# Editing a minibinder against methyltransferase H

The target was ribosomal RNA large subunit methyltransferase H from Weeksellaceae, an enzyme that methylates ribosomal RNA.

Target sequence: MRIKLLCVGKTDDPRLRELITYYTARLPRHWNFVLVEIPDIKAKQSADLTKKQEAKLLQQQIDSGDYNILLDENGREYTSRQFSEKMMHLQNASIKKINFLIGGAYGFSEEMYRLAQEKISLSKMTFTHQMVRLFLIEQLYRADQILQGKPYHND

Starting binder, 90 residues: MNLFVRLIERFGDDPSAFLHAFEKVAVELAEEFAAANGGSMTPEVKEKLAREGFPEFLRRLREDGFDVDSPEVQRAIFALFEFFIEQLKN

Backbone model:
């Protein structure tokens, strides 16, 4: 089962990039994890047009049959154990590719909500979309530890 | 290698455990400070959290079993704490 994280905009804080690199390198090799950062749209234009352009760029990275999960503040919250069980369930359902998606400053277009199979939320507090990248990667690391039967700290 | 990665590695055998505890306690304190200060994380509330929240933050990390008594470690933790607060949206 392969995993991709699709994001809008670069991770531009070097402190955050190093933490992301640190945890990415520790993910299991069989996930073939890839972080893809599409370009920010810098045009002075409506939020709706920006979101539609972002959706087109995101969709270029998505294949037919991929399982798409949006990170969205209104999504389902998971404990680390529940998230590990989710990952195991997707693997047992023969899902070949999972895309986790983090939107830009304006969020997701309607097209992206229609494309997605699920929405998840990682925190009750709202963080920058760049910080959410680190949270997701660390949660993936923790889920793999749980699936291997290794000790883990509380949810 | 930056200060944050060095801090994570200092807690050695499970670097995920420290960052996880860090994230959990930071979010808990942020929620408490927001609730006590009008319900949102304004720049003013973020500054108050950074100034006044750190002693309690250290205490909770210590309760979770992390040896955070060294002044050098506390300085690195404070830098990461400030970074975490910077990443909170209003």
């Amino acid at each position: 089962m392969r995993i991709k994280l699709l994001c809008v905009g670069k991770t531009d804080d070097p402190r955050l990039r190093e933490l992301i690199t640190y945890y990415t390198a520790r993910l299991p090799r069989h996930w073939n994890f890839v972080l893809v950062e599409i370009p920010d749209i810098k045009a002075k234009q409506s939020a709706d047009l920006t979101k539609k352009q972002e959706a087109k760029l995101l969709q270029q990275q998505i294949d037919s049959g991929d399982y798409n999960i949006l990170l969205d503040e209104n999504g389902r919250e998971y404990t680390s154990r529940q998230f590990s069980e989710k990952m195991m369930h997707l693997q047992n359902a023969s899902i070949k590719k999972i895309n986790f998606l983090i939107g830009g400053a304006y969020g997701f277009s309607e097209e992206m909500y229609r494309l997605a199979q699920e929405k998840i939320s990682l925190s009750k507090m709202t963080f920058t979309h760049q910080m959410v990248r680190l949270f997701l990667i660390e949660q993936l690391y923790r889920a793999d530890q749980i699936l291997q039967g290794k000790p883990y700290h509380n949810d | 290698m930056n200060l944050f990665v060095r801090l994570i590695e200092r807690f050695g055998d499970d670097p995920s455990a420290f960052l996880h505890a860090f994230e959990k306690v930071a979010v808990e304190l942020a929620e408490e400070f927001a609730a006590a200060n009008g319900g949102s994380m304004t720049p003013e509330v973020k500054e108050k959290l950074a100034r006044e929240g750190f002693p309690e933050f250290l205490r909770r990390l210590r309760e979770d079993g992390f040896d955070v008594d060294s002044p050098e470690v506390q300085r690195a933790i404070f830098a990461l704490f400030e970074f975490f607060i910077e990443q909170l949206k209003n």

The site on the target comprised a helix bearing Arg15, Glu18, Tyr22 and Tyr23, a loop from Leu122 to Thr128, a helix bearing Met131, Phe135, Glu138 and Arg142, and the tail around Asn154. All structures and outcomes here are unverified model predictions, not measurements. Each step edited the incumbent, the best design so far.

## Step 1: N2S+E9A+A17V+A30L

The binder's Asn2 hydrogen-bonded to target Arg15 and Glu18, Glu9 lay against Tyr22, Ala17 grazed His153, and Ala30 rested on Met125. Placed in the incumbent, these edits left predicted binding about where it was. Val17 reached target Tyr152, but Ser2 lost Arg15, and Ala9 and Leu30 made only glancing contact. Gains and losses may have cancelled.

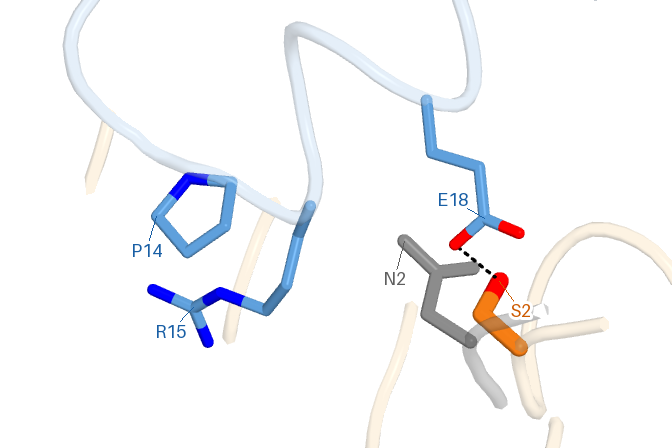
N2S beside target Arg15 and Glu18, with the old side chain gray, the new one orange and target residues blue. Each close-up shows one of several predicted models, with close polar atoms joined by dashes; a bond that most other predictions lack is treated as absent in the text.

## Step 2: Q87T

Binder Gln87 hydrogen-bonded to target Thr128 through both backbone and side chain, and touched Met131. Against the incumbent, Q87T sharply lowered predicted affinity. Threonine kept the backbone bond and Met131 contact but lost the side-chain bond, probably because its short, branched side chain could not stand in for the amide.

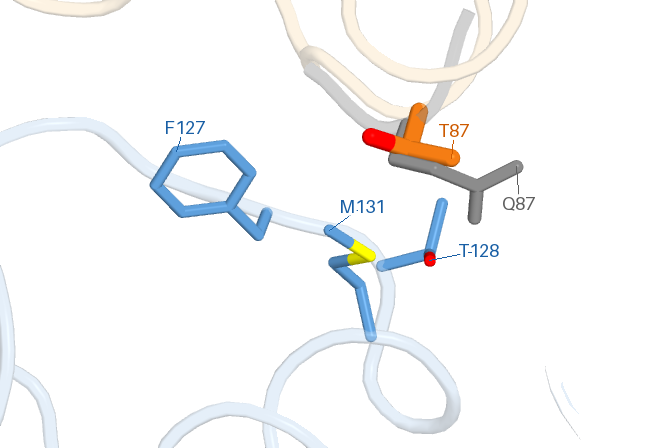
Q87T with target Phe127, Thr128 and Met131.

## Step 3: E23K

Binder Glu23 lay on target Phe135, close to the like-charged Glu138. E23K was predicted to be affinity-enhancing and joined the incumbent. Lys23 kept Phe135 and hydrogen-bonded to the backbone of target Leu122, while binder Ser16 gained a bond to Arg142. Relief of charge repulsion probably contributed, outweighing a lost salt bridge between binder Glu86 and target Arg15.

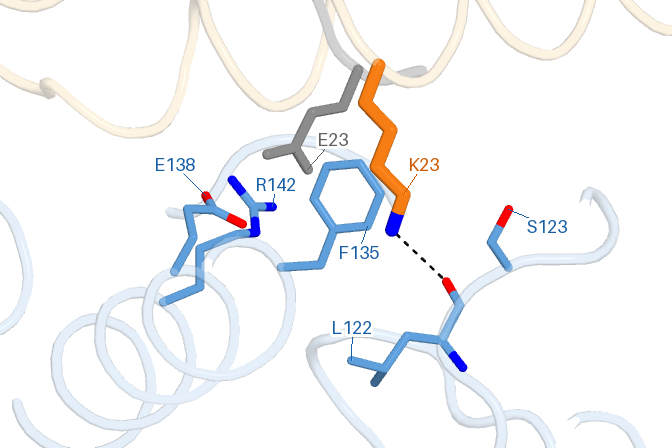
E23K with target Leu122, Phe135 and Glu138.

## Step 4: Q87N

Binder Gln87 still bonded to target Thr128 and touched Met131. With Q87N, the modelled binder held the target about as firmly, and Gln87 stayed. Asparagine reproduced these contacts, suggesting that the amide mattered more than the length of the side chain.

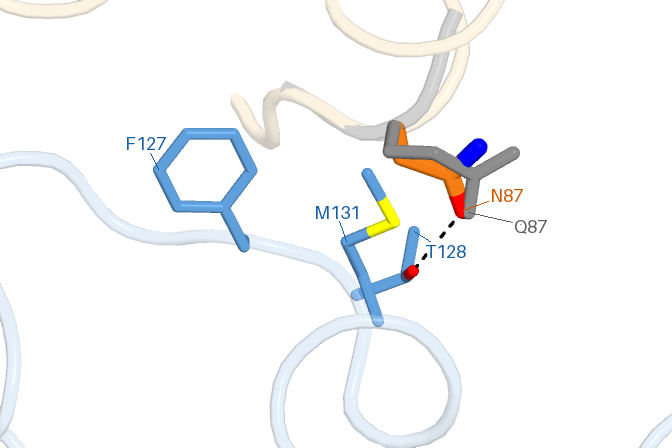
Q87N with target Phe127, Thr128 and Met131.

## Step 5: F4Q+D14E+F84Q+K89E

The binder's Phe4 covered target Arg15 and Leu19, and Asp14 brushed Tyr141, Pro151 and His153. Phe84 sat against target Phe127, Met131 and Phe135, while Lys89 ran along Thr126 to Thr128. Together, the edits shifted predicted binding very unfavorably. The model could not place the binder reliably, so no new contacts could be read. Replacing aromatic rings with polar amides plausibly cost hydrophobic packing, but no edit could be singled out.

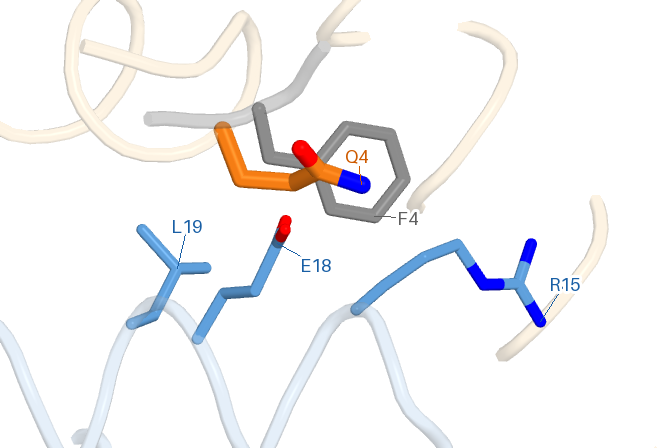
F4Q with target Arg15, Glu18 and Leu19.

## Step 6: F4Y

Binder Phe4 rested on target Arg15 and Leu19. With the incumbent as the baseline, F4Y lowered computed affinity. Tyrosine touched the same residues, but neighboring Val5 lost target Glu18 and Leu19. The added hydroxyl may have nudged the binder's first helix out of place.

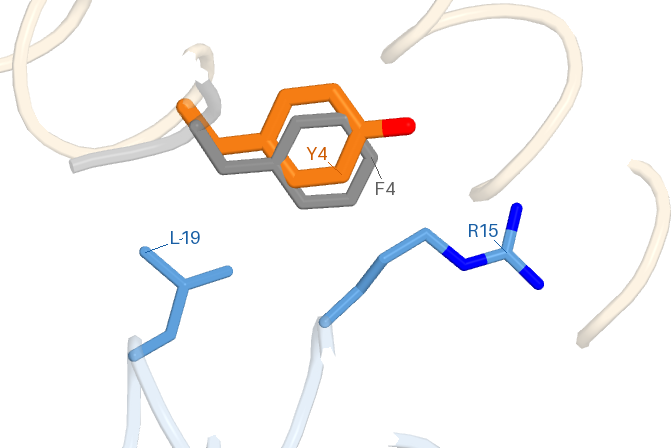
F4Y with target Arg15 and Leu19.

## Step 7: N2Y

Binder Asn2, in the opening loop, hydrogen-bonded to target Glu18 and the backbone of Arg15. N2Y was predicted to be roughly affinity-preserving and was not retained. Tyr2 kept only its backbone bond to Glu18, so the asparagine side chain seemed dispensable.

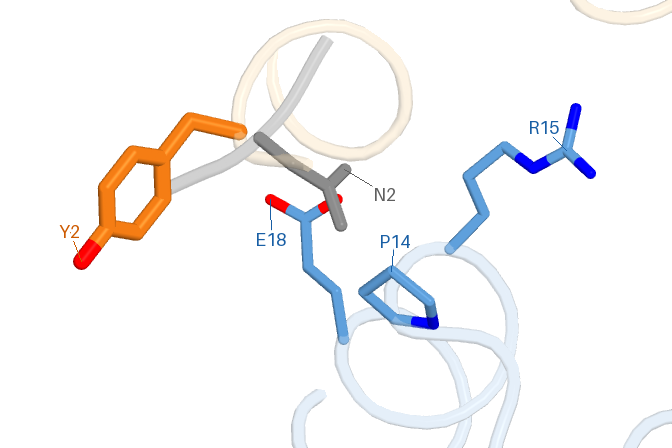
N2Y with target Pro14, Arg15 and Glu18.

## Step 8: E9L+D14A+K23F+F83V

The binder's Glu9 touched target Tyr22 and formed a salt bridge with Arg26, while Asp14 skimmed Tyr141 and the tail. Lys23 met target Leu122 and Phe135, and Phe83 met Asp13, Arg15 and Met131. With these edits, the modelled binder held the target far less firmly. Phe23 spread across target Leu19, Met131, Leu134 and Phe135 but gave up the Leu122 bond. Leu9 and Ala14 made no lasting contact, and Val83 kept only Arg15. The extra packing apparently could not repay the combined losses.

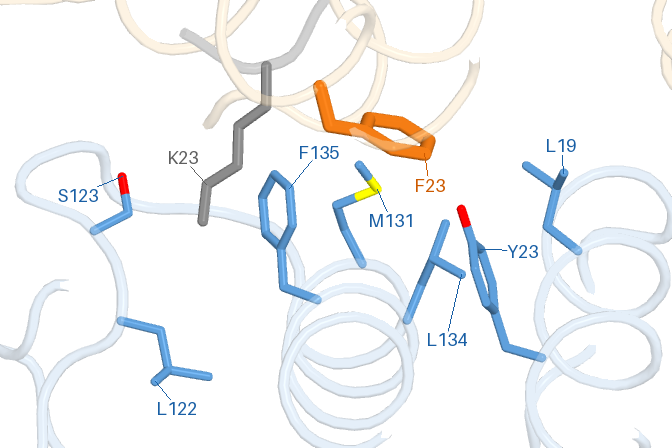
K23F with target Leu19, Leu122, Met131, Leu134 and Phe135.

## Step 9: V5I

Binder Val5 lay against target Glu18, Leu19 and Tyr22. V5I shifted predicted binding favorably and entered the incumbent. Ile5 touched Glu18 and Tyr22, binder Glu9 gained a hydrogen bond to Tyr22, and Glu86 regained its salt bridge to target Arg15. The larger side chain may have reseated the helix, although other contacts were lost and the cause remained unclear.

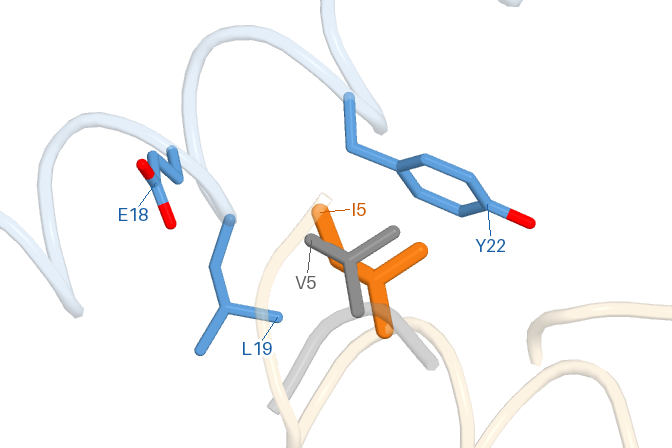
V5I with target Glu18, Leu19 and Tyr22.

## Step 10: Q87N

In the new incumbent, Gln87 retained its bonds to target Thr128 and its contact with Met131. Q87N kept predicted affinity near baseline and was set aside. Asparagine again preserved the Thr128 bonds, consistent with either amide serving here.

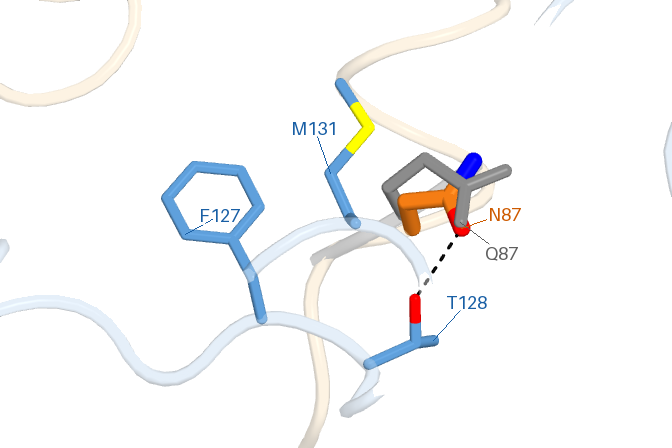
Q87N beside target Thr128 and Met131.

## Step 11: L19F

The binder's Leu19 touched target Tyr23. L19F was predicted to be affinity-enhancing and was carried forward. Phe19 lay instead against target Leu134, Phe135 and Glu138. Its broad ring probably filled this largely nonpolar patch better than leucine could.

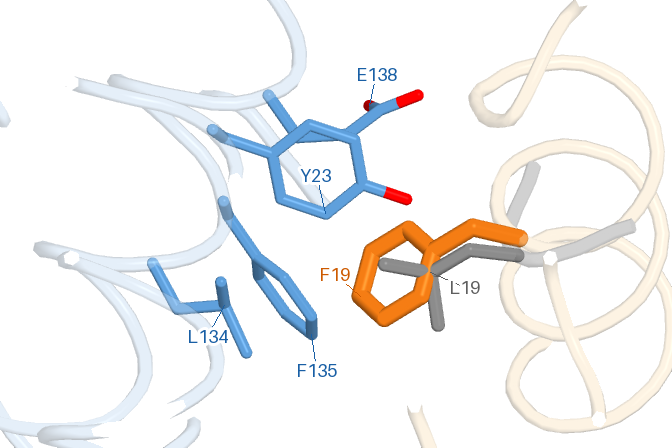
L19F with target Tyr23, Leu134, Phe135 and Glu138.

## Step 12: A17E+E31L+E82L+F83L

The binder's Ala17 grazed target Arg142 and His153, Glu31 lay on Lys124 and Met125, and Phe83 covered Arg15, Leu16 and Met131. Glu82 had no stable partner on the target. With these edits, the modelled binder held the target more firmly, and all were kept.

Glu17 formed a salt bridge with target Arg142, touched Tyr152 and bonded to the His153 backbone. Leu31 kept glutamate's partners, perhaps suiting nonpolar Met125 better. Leu83 retained Arg15 and Leu16, and Leu82 stayed clear of the target. The gain could be assigned only to the group.

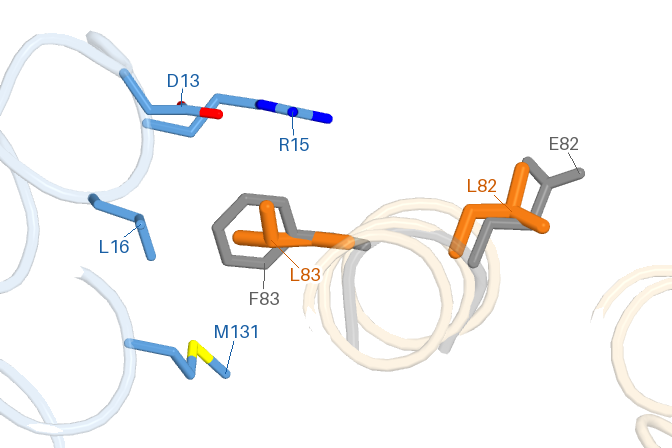
F83L and E82L with target Asp13, Arg15, Leu16 and Met131.

## Step 13: Q87D

Binder Gln87 remained bonded to target Thr128 and in contact with Met131. Placed in the incumbent, Q87D shifted predicted binding very unfavorably. Aspartate bonded to the backbone of target His129, Gln130 and Met131 but, like threonine, lost the side-chain bond to Thr128. Since similarly sized asparagine was tolerated, the likely costs were that lost bond and a partly buried charge.

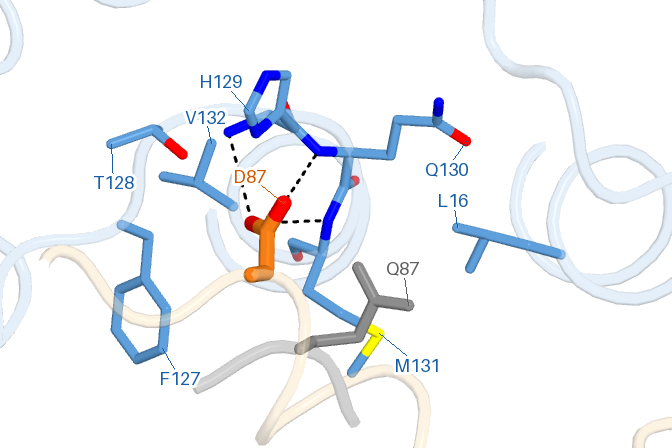
Q87D with target Thr128, His129, Gln130 and Met131.

## Step 14: F19Y

Binder Phe19 sat against target Leu134, Phe135 and Glu138. Relative to the incumbent, F19Y greatly lowered computed affinity. Tyr19 lost Phe135 and gained no hydrogen bond to the target, suggesting that the patch had neither room nor a partner for a hydroxyl.

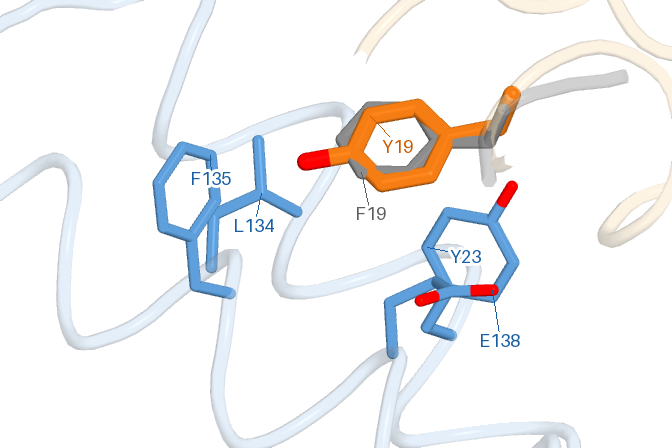
F19Y with target Tyr23, Leu134, Phe135 and Glu138.

## Step 15: I8V+E9D+D14N+S16L

The binder's Ile8 touched target Tyr22 and Tyr23, and Glu9 bonded to Tyr22. Asp14 brushed target Tyr141 and Gln145, while Ser16 touched Tyr141 and bonded to Arg142. This variant was predicted to be strongly affinity-lowering. Val8 lost Tyr23, and Asp9 and Asn14 made no steady contact. Leu16 traded Arg142 for the target's Tyr22 and Tyr23, which binder Pro15 no longer touched. Crowding by leucine and the shorter reach at positions 8 and 9 may both have contributed.

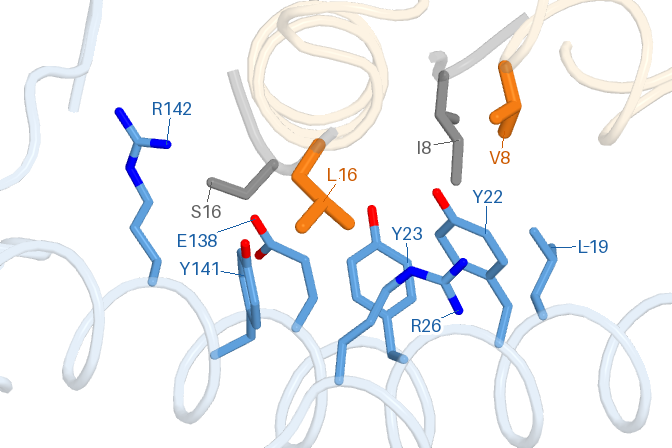
S16L and I8V with target Tyr22, Tyr23, Tyr141 and Arg142.

## Step 16: E17Q

Binder Glu17 engaged target Arg142, Tyr152 and His153. With E17Q, the modelled binder held the target about as firmly, and Glu17 stayed. Glutamine only skimmed these residues, so the salt bridge was probably not the main source of the gain in step 12.

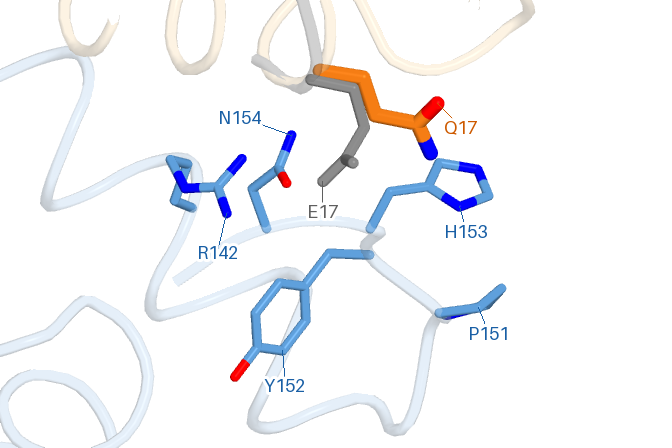
E17Q with target Arg142, Tyr152 and His153.

## The final design

The best design came from step 12 and carried V5I+A17E+L19F+E23K+E31L+E82L+F83L. It was predicted to bind far better than the start, with a confidently modelled interface.

Final sequence: MNLFIRLIERFGDDPSEFFHAFKKVAVELALEFAAANGGSMTPEVKEKLAREGFPEFLRRLREDGFDVDSPEVQRAIFALFLLFIEQLKN

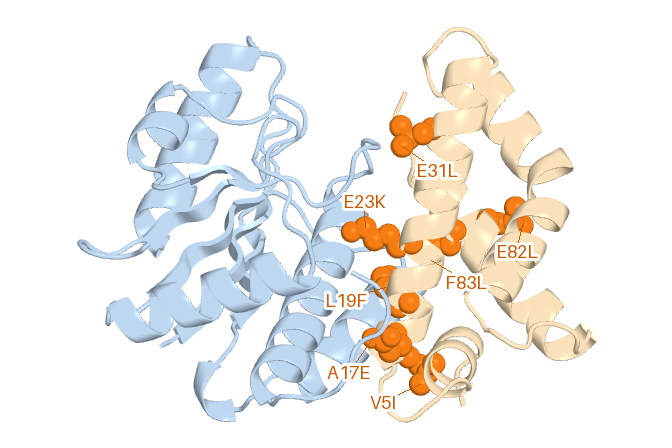
The final complex, with the target pale blue, the binder pale orange and side chains that differ from the start as orange spheres.

## What the target wants

The predictions favored a nonpolar center, with binder Phe19 on target Leu134 and Phe135, and Phe84 on Phe127, Met131 and Phe135, although Phe84 was never tested alone. Along the target's first helix, they favored phenylalanine at binder position 4 and isoleucine at 5. Lysine was preferred to glutamate at binder position 23, near target Glu138, and a neutral amide, glutamine or asparagine, suited position 87 beside Thr128.

Binder positions 2 and 17 were tolerant. The predictions argued against tyrosine at 4 or 19 and threonine or aspartate at 87. Less certainly, because these edits came in groups, they also disfavored polar replacements for Phe4 and Phe84, shorter side chains at 8 and 9, and bulk at 16.